# Mutating a minibinder against tubulin-specific chaperone A

The surface this binder covers on tubulin-specific chaperone A, from Heterotrichida, is formed by two helical stretches and the very end of the chain. It mixes charged side chains with nonpolar ones, including a terminal pair of phenylalanines.

Target sequence: MDIIYKMEADNKRQLKIKSGVVKRITREHDSYQKEIQKDKDRIEKLRDNNGGEHAIRKQEEVLQETIQMIPNTKKRLQDALEDLCNFMKENDTDQEMISSEEWAESNRIVEQAREVFF

Starting binder, 79 residues: SALTPEELEKLIEIIREFIAKLKELIDAGLGGAVPDYVRHQLFLTSLLMGKRSAPPVTNVEEVLKEAQAALKEAEAELQ

Predicted structure:
Amino acid sequence: MDIIYKMEADNKRQLKIKSGVVKRITREHDSYQKEIQKDKDRIEKLRDNNGGEHAIRKQEEVLQETIQMIPNTKKRLQDALEDLCNFMKENDTDQEMISSEEWAESNRIVEQAREVFF
Amino acid sequence: SALTPEELEKLIEIIREFIAKLKELIDAGLGGAVPDYVRHQLFLTSLLMGKRSAPPVTNVEEVLKEAQAALKEAEAELQ
Repeated sequence: MDIIYKMEADNKRQLKIKSGVVKRITREHDSYQKEIQKDKDRIEKLRDNNGGEHAIRKQEEVLQETIQMIPNTKKRLQDALEDLCNFMKENDTDQEMISSEEWAESNRIVEQAREVFF
Repeated sequence: SALTPEELEKLIEIIREFIAKLKELIDAGLGGAVPDYVRHQLFLTSLLMGKRSAPPVTNVEEVLKEAQAALKEAEAELQ
């Protein structure tokens, strides 16, 4: 096993790690969005069942706490995207890398993650 | 990978806000260096345009030129 083969395996492993970080943060963002909708639905149920102004106000505070996670999550996502994309640019002339399944998966992950920012 | 008209309209709004901020920096005499938040926004704009890297820039005037070119491209794609 020569040094070139080991370097290519390490680069593919790094690609999987970096794209995995992007994928996880994208899922975190999606989870917060789902939690936001769940909190909104819970507030509507409280209003429909005469839950009282204090209970509604408390639930609205919980909703705002979840909403406040979005900016930090987006910042973390953009940082991870920049790291992944910079690594891909460093390797975009390496035929073994660009023809790999890891490369194709990384591009799919980038495409899904960028949707967060529209 | 092709943007919907709704996504394209949102992208145009993002770029126009970016251009306005860049012009404010230039008008204030702060155009000689590229602040980190401007570099990050240029990367994000490039990513939303379908690229994987930001163009090289050395000052805010060059960032403005790139943002204006991106706006032209996005507007042409819309109609």

All structures and changes in binding described here come from computation, not measurement. Each round mutates the binder and compares the variant with the working design, the best one so far.

## Round 1: Leu47 to Val

Leu47, in the binder's second helix, packs against the target's Arg114 and shares a backbone hydrogen bond with it. Is the valine variant predicted to bind better or worse than the working design?

Result: Worse. Valine keeps both interactions, so the contacts do not explain the decline. Its shorter, branched side chain may suit the helix less well.

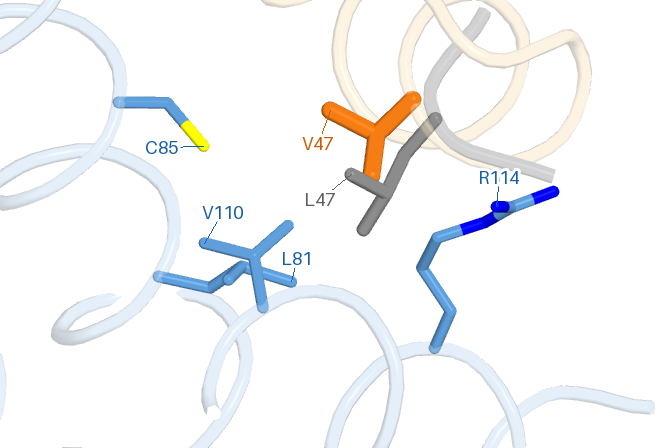
Leu47 to Val near the target's Leu81, Cys85, Val110 and Arg114, with the old side chain gray, the new one orange and target residues blue. In every panel, a dashed line is a polar contact in that particular model; the discussion ignores those that don't recur across predictions.

## Round 2: Arg52 to Pro

From a binder loop, Arg52 hydrogen-bonds to the target's Asn107, rests on Val110 and forms a salt bridge with Glu111. Does proline diminish predicted binding?

Result: Yes, it is diminished. Proline only grazes the target's Cys85. Binder Phe43 gains packing on Gln78, while Leu48 loses it on Arg114. Arginine's reach and charge are probably what is missed.

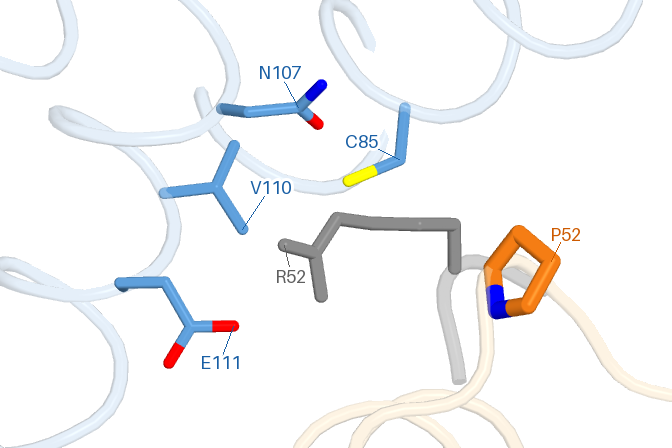
Arg52 to Pro, with the target's Cys85, Asn107, Val110 and Glu111.

## Round 3: Glu7 to Ile and Leu48 to Glu

Glu7, in the first helix, touches the target's Phe118 and lies near the like-charged Glu115. Leu48, in the second, packs against the target's Arg114, Phe117 and Phe118, with a backbone hydrogen bond to Arg114. Would this variant be expected to lose grip?

Result: Yes, its predicted grip loosens greatly, and it cannot be placed reliably on the target. A charge pressed against aromatic rings is a plausible cause, but the two mutations cannot be separated.

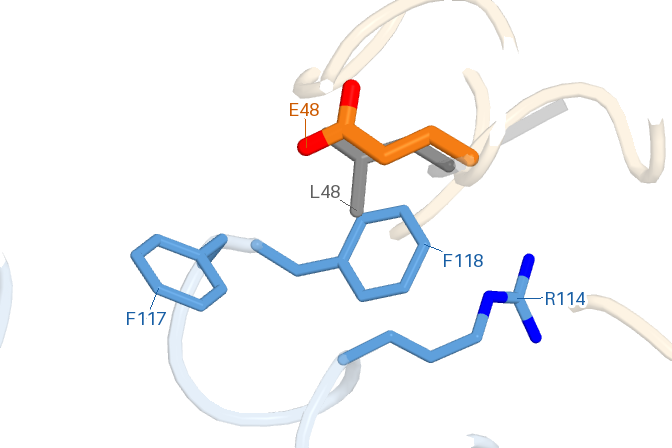
Leu48 to Glu, overlaid on the earlier pose, with the target's Arg114, Phe117 and Phe118.

## Round 4: Leu3 to Asp and Met49 to Ile

Leu3, in the binder's opening loop, leans on the target's Phe118. Met49, in the second helix, just brushes the target's Arg114. Would dropping this variant from the panel mean missing a better predicted binder?

Result: No, predicted binding declines steeply, with no dependable pose. Aspartate may be a poor neighbor for Phe118, though isoleucine could also be responsible.

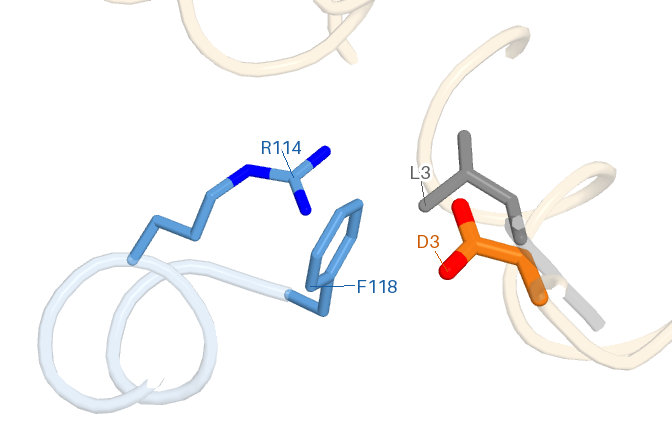
Leu3 to Asp, superimposed on the earlier pose, with the target's Arg114 and Phe118.

## Round 5: Leu44 to His

Leu44, in the second helix, packs against the target's Phe117. Is modelled binding impaired by histidine?

Result: Yes, severely, and no convincing arrangement of the complex emerges. A polar ring probably cannot replace leucine's nonpolar fit against Phe117.

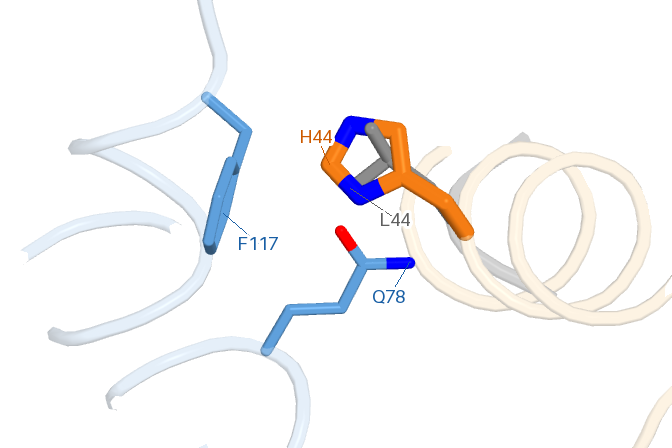
Leu44 to His beside the target's Gln78 and Phe117.

## Round 6: Leu47 to Met and Leu48 to Phe

Both leucines contact the target's Arg114, and Leu48 also reaches Phe117 and Phe118. Does predicted binding rise after these mutations?

Result: No, it falls sharply, leaving the pose uncertain. Both replacements are hydrophobic, which suggests that shape matters too, although neither can be singled out.

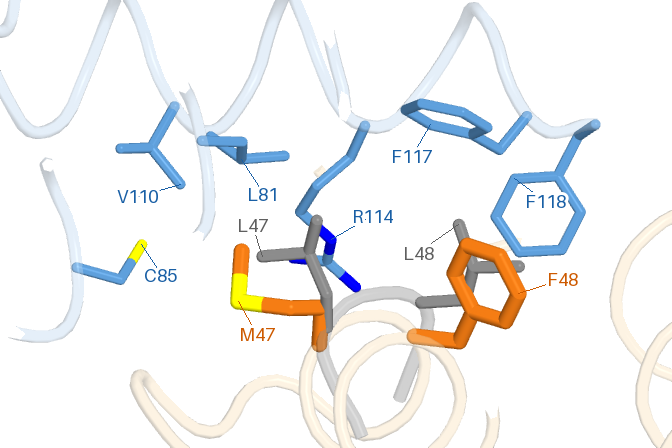
Leu47 to Met and Leu48 to Phe, with target residues including Arg114, Phe117 and Phe118.

## Round 7: Glu7 to Asp

Glu7 sits against the target's Phe118, close to the negative Glu115. Should the shorter acid give better or worse computed binding?

Result: Neither; it is about the same. Aspartate still touches Phe118 and still puts a negative charge near Glu115, which likely explains the tie. The binder's Ser53 loses contact with the target's Lys89 at no evident cost.

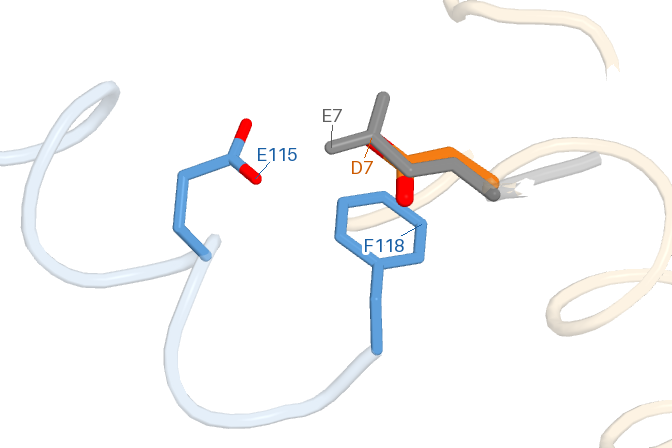
Glu7 to Asp beside the target's Glu115 and Phe118.

## Round 8: Leu48 to Thr

Leu48 nestles against the target's Arg114, Phe117 and Phe118. Is predicted binding diminished with threonine there?

Result: Yes, drastically, and no trustworthy pose is found. This single mutation shows that the position matters in its own right. Threonine is probably too short and polar to cover the aromatic patch.

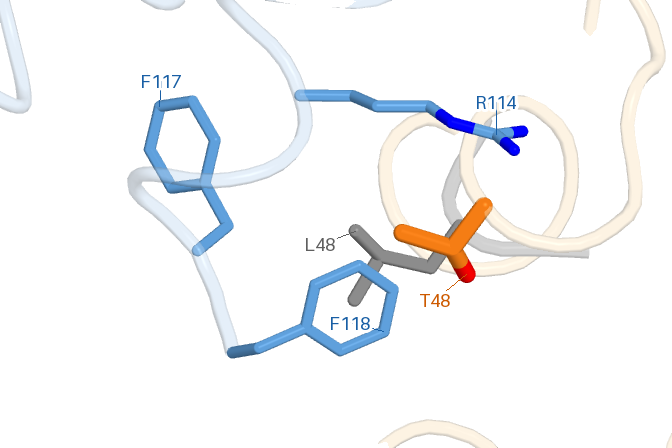
Leu48 to Thr, with the target's Arg114, Phe117 and Phe118.

## Round 9: Ile14 to Thr and Leu48 to Tyr

Ile14, in the first helix, makes only glancing contact with the target's Phe117, while Leu48 packs on that ring, Phe118 and Arg114. Would the modelled grip weaken in this variant?

Result: Yes, by a wide margin, and its placement is unreliable. Tyrosine may be too bulky for a site that fits leucine, but threonine could also unsettle the binder's own packing.

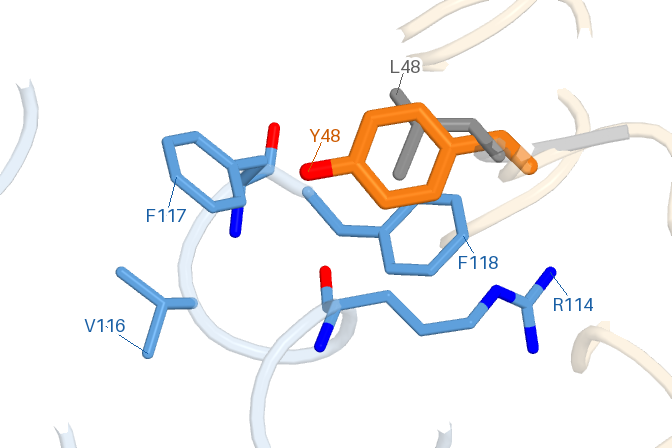
Leu48 to Tyr, laid over the earlier pose, with the target's Arg114, Val116, Phe117 and Phe118.

## Round 10: Phe43 to Leu

Phe43, in the second helix, lies across the target's Leu81, Glu82 and Cys85. Would setting the leucine variant aside mean overlooking a stronger predicted binder?

Result: No, computed binding declines. Leucine retains only the Glu82 contact, and binder Leu47 trades packing on Arg114 for Cys85. The broad ring apparently spans a surface that a smaller side chain cannot.

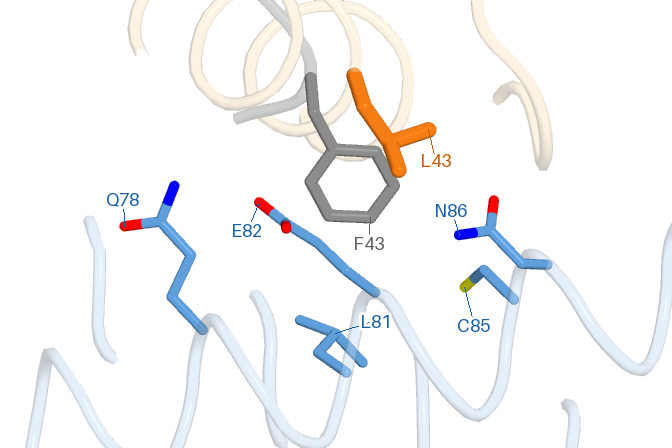
Phe43 to Leu, with target residues including Leu81, Glu82 and Cys85.

## Round 11: Leu44 to Gln

Leu44 presents a nonpolar side chain to the target's Phe117. Does glutamine impair predicted binding?

Result: Yes, heavily. Glutamine still touches Phe117 and adds a hydrogen bond to the target's Gln78, while binder Lys10 stops packing on Phe118. The new bond probably cannot repay the cost of taking an amide out of water.

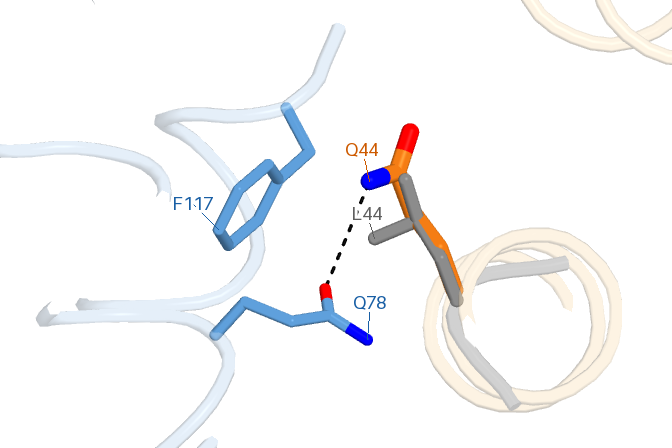
Leu44 to Gln, with the target's Gln78 and Phe117.

## Round 12: Leu44 to Arg

The same leucine, resting on the target's Phe117, now becomes long and positively charged. Does computed binding rise?

Result: No, it falls a long way. Arginine packs on Phe117 and hydrogen-bonds to its backbone. The binder's His40 and Phe43 gain contacts with Gln78, but His40 loses its hydrogen bond to Glu82, Phe43 leaves Cys85, and Lys10 no longer packs on Phe118. Together with histidine and glutamine, this suggests that the site disfavors polar groups.

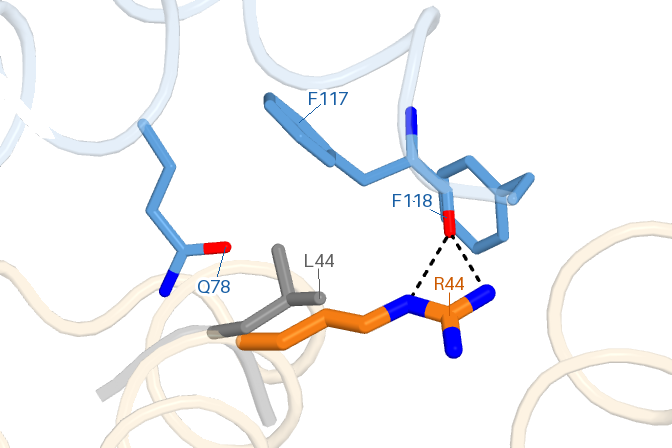
Leu44 to Arg, with the target's Gln78, Phe117 and Phe118.

## Round 13: Tyr37 to Asp

Tyr37, in the second helix, has no consistent contact with the target. Is the aspartate variant expected to bind better or worse than the working design?

Result: Better, and it becomes the new working design. Aspartate makes no lasting contact either, so the interface does not explain the gain. An acid near the start of a helix can stabilize it, which is one possibility.

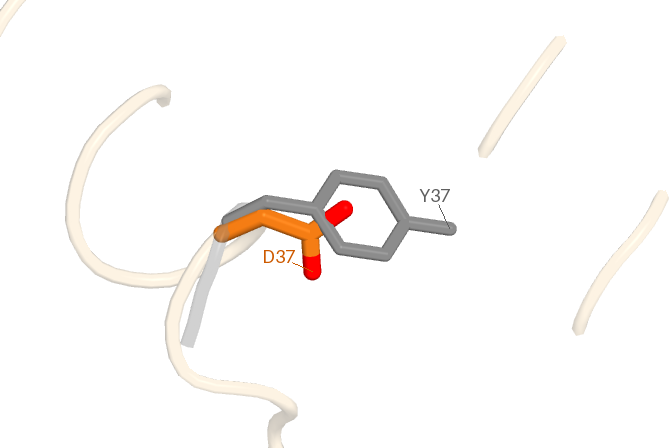
Tyr37 to Asp, with no target residue near enough to be shown.

## Round 14: Glu7 to Lys and His40 to Gly

Glu7 touches the target's Phe118 near Glu115. His40, in the second helix, packs against and hydrogen-bonds to the target's Glu82, and has a backbone hydrogen bond with Gln78. Is predicted binding diminished by this pair?

Result: No, it is enhanced, and both mutations join Asp37 in the working design. Lys7 forms a salt bridge with Glu115 while staying on Phe118, and Gly40 keeps only the backbone bond. Binder Arg39 now pairs with Glu82 and Leu44 reaches Gln78, though Leu48 stops packing on Arg114.

Turning repulsion into attraction plausibly helps, and glycine may make room for its neighbors. Neither mutation was tried alone, so the credit cannot be divided.

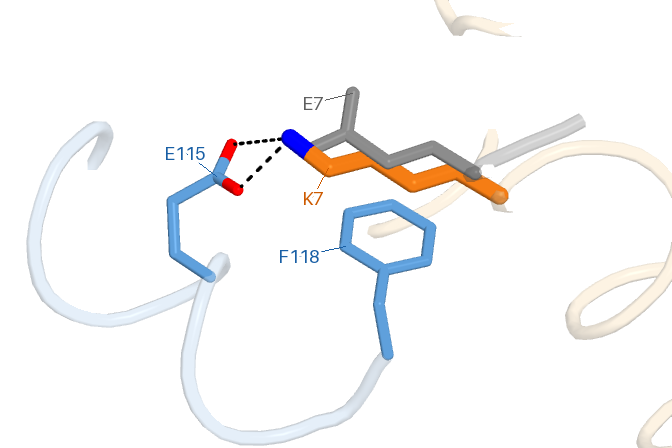
Glu7 to Lys beside the target's Glu115 and Phe118.

## Round 15: Lys7 to Val and Leu48 to Asp

Lys7 pairs with the target's Glu115 and touches Phe118. Leu48 covers Phe117 and Phe118 and keeps its backbone hydrogen bond with Arg114. Would this variant lose grip in the model?

Result: Yes, its predicted grip is far looser, with no credible pose. Valine cannot form the salt bridge and aspartate brings charge to the aromatic patch, so either or both may be responsible.

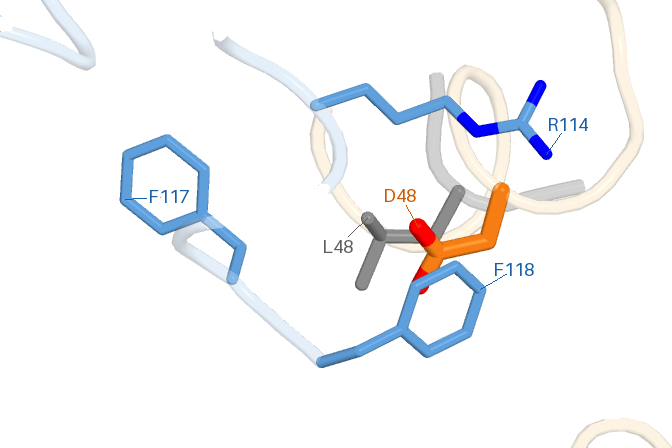
Leu48 to Asp, with the target's Arg114, Phe117 and Phe118.

## Round 16: Lys10 to Ala

Lys10, in the first helix, rests against the target's Phe118. Would leaving out the alanine variant mean missing a better predicted binder?

Result: No, it is predicted to bind about the same, and Lys10 stays. Alanine still touches Phe118, and binder Leu48 regains packing on Arg114. Lysine's length and charge seem to add little here.

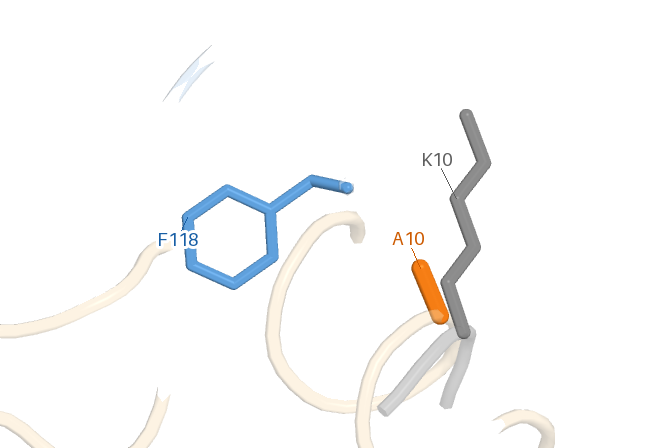
Lys10 to Ala next to the target's Phe118.

## Round 17: Phe43 to Asn and Leu48 to Ile

Phe43 spans the target's Leu81, Glu82 and Cys85. Leu48 packs on Phe117 and Phe118, with a backbone hydrogen bond to Arg114. Do these mutations impair computed binding?

Result: Yes, badly. Asn43 touches only Glu82, and Ile48 only Phe117. Binder Leu47 shifts from Arg114 to Glu82 and Cys85, Arg52 trades Val110 for Cys85, and Arg39 loses its salt bridge. Thinner coverage of both nonpolar patches is the likely cause, though each mutation's share is unknown.

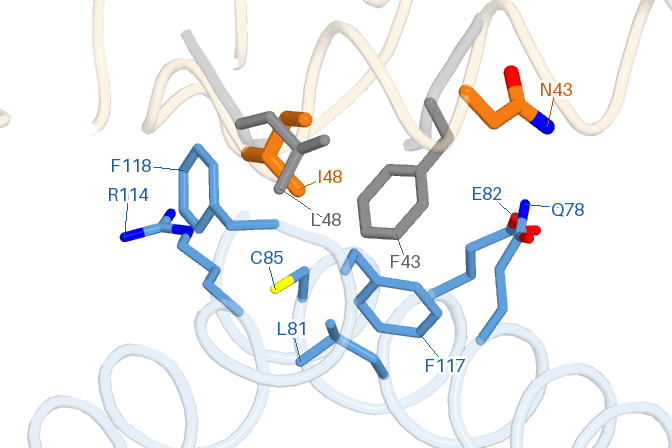
Phe43 to Asn and Leu48 to Ile, with target residues including Leu81, Glu82, Cys85, Phe117 and Phe118.

## What this target wants from a binder

The best design comes from round 14 and carries Glu7 to Lys, Tyr37 to Asp and His40 to Gly. It is predicted to bind far better than the starting design, with a confidently modelled interface.

Final binder: SALTPEKLEKLIEIIREFIAKLKELIDAGLGGAVPDDVRGQLFLTSLLMGKRSAPPVTNVEEVLKEAQAALKEAEAELQ

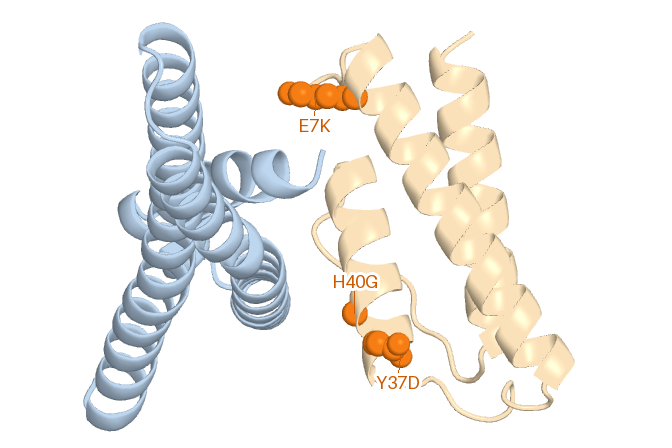
The whole final complex, with the target pale blue, the binder pale orange and side chains that differ from the start as orange spheres.

The predictions favor a close nonpolar fit from the binder's second helix. That means leucines at 44 and 48 against the target's Phe117 and Phe118, Leu47 against Leu81 and Arg114, and the broad ring of Phe43 across Leu81, Glu82 and Cys85. Binder Leu3 adds cover on Phe118, while position 10 accepts lysine or alanine.

Around this core, they favor positive side chains facing the target's acids: Arg52 at Glu111, Lys7 at Glu115 and Arg39 at Glu82. The support is most direct for Arg52, since Lys7 arrived together with Gly40 and Arg39 was never mutated. Asp37 is also favored, despite making no steady contact.

The changes to avoid, on these predictions, are polar or charged residues at 44, even ones that add hydrogen bonds, smaller side chains at 43 or 47, and proline at 52. Leu48 is best left alone, as every variant that replaced it has far weaker predicted binding, although only threonine was tested by itself.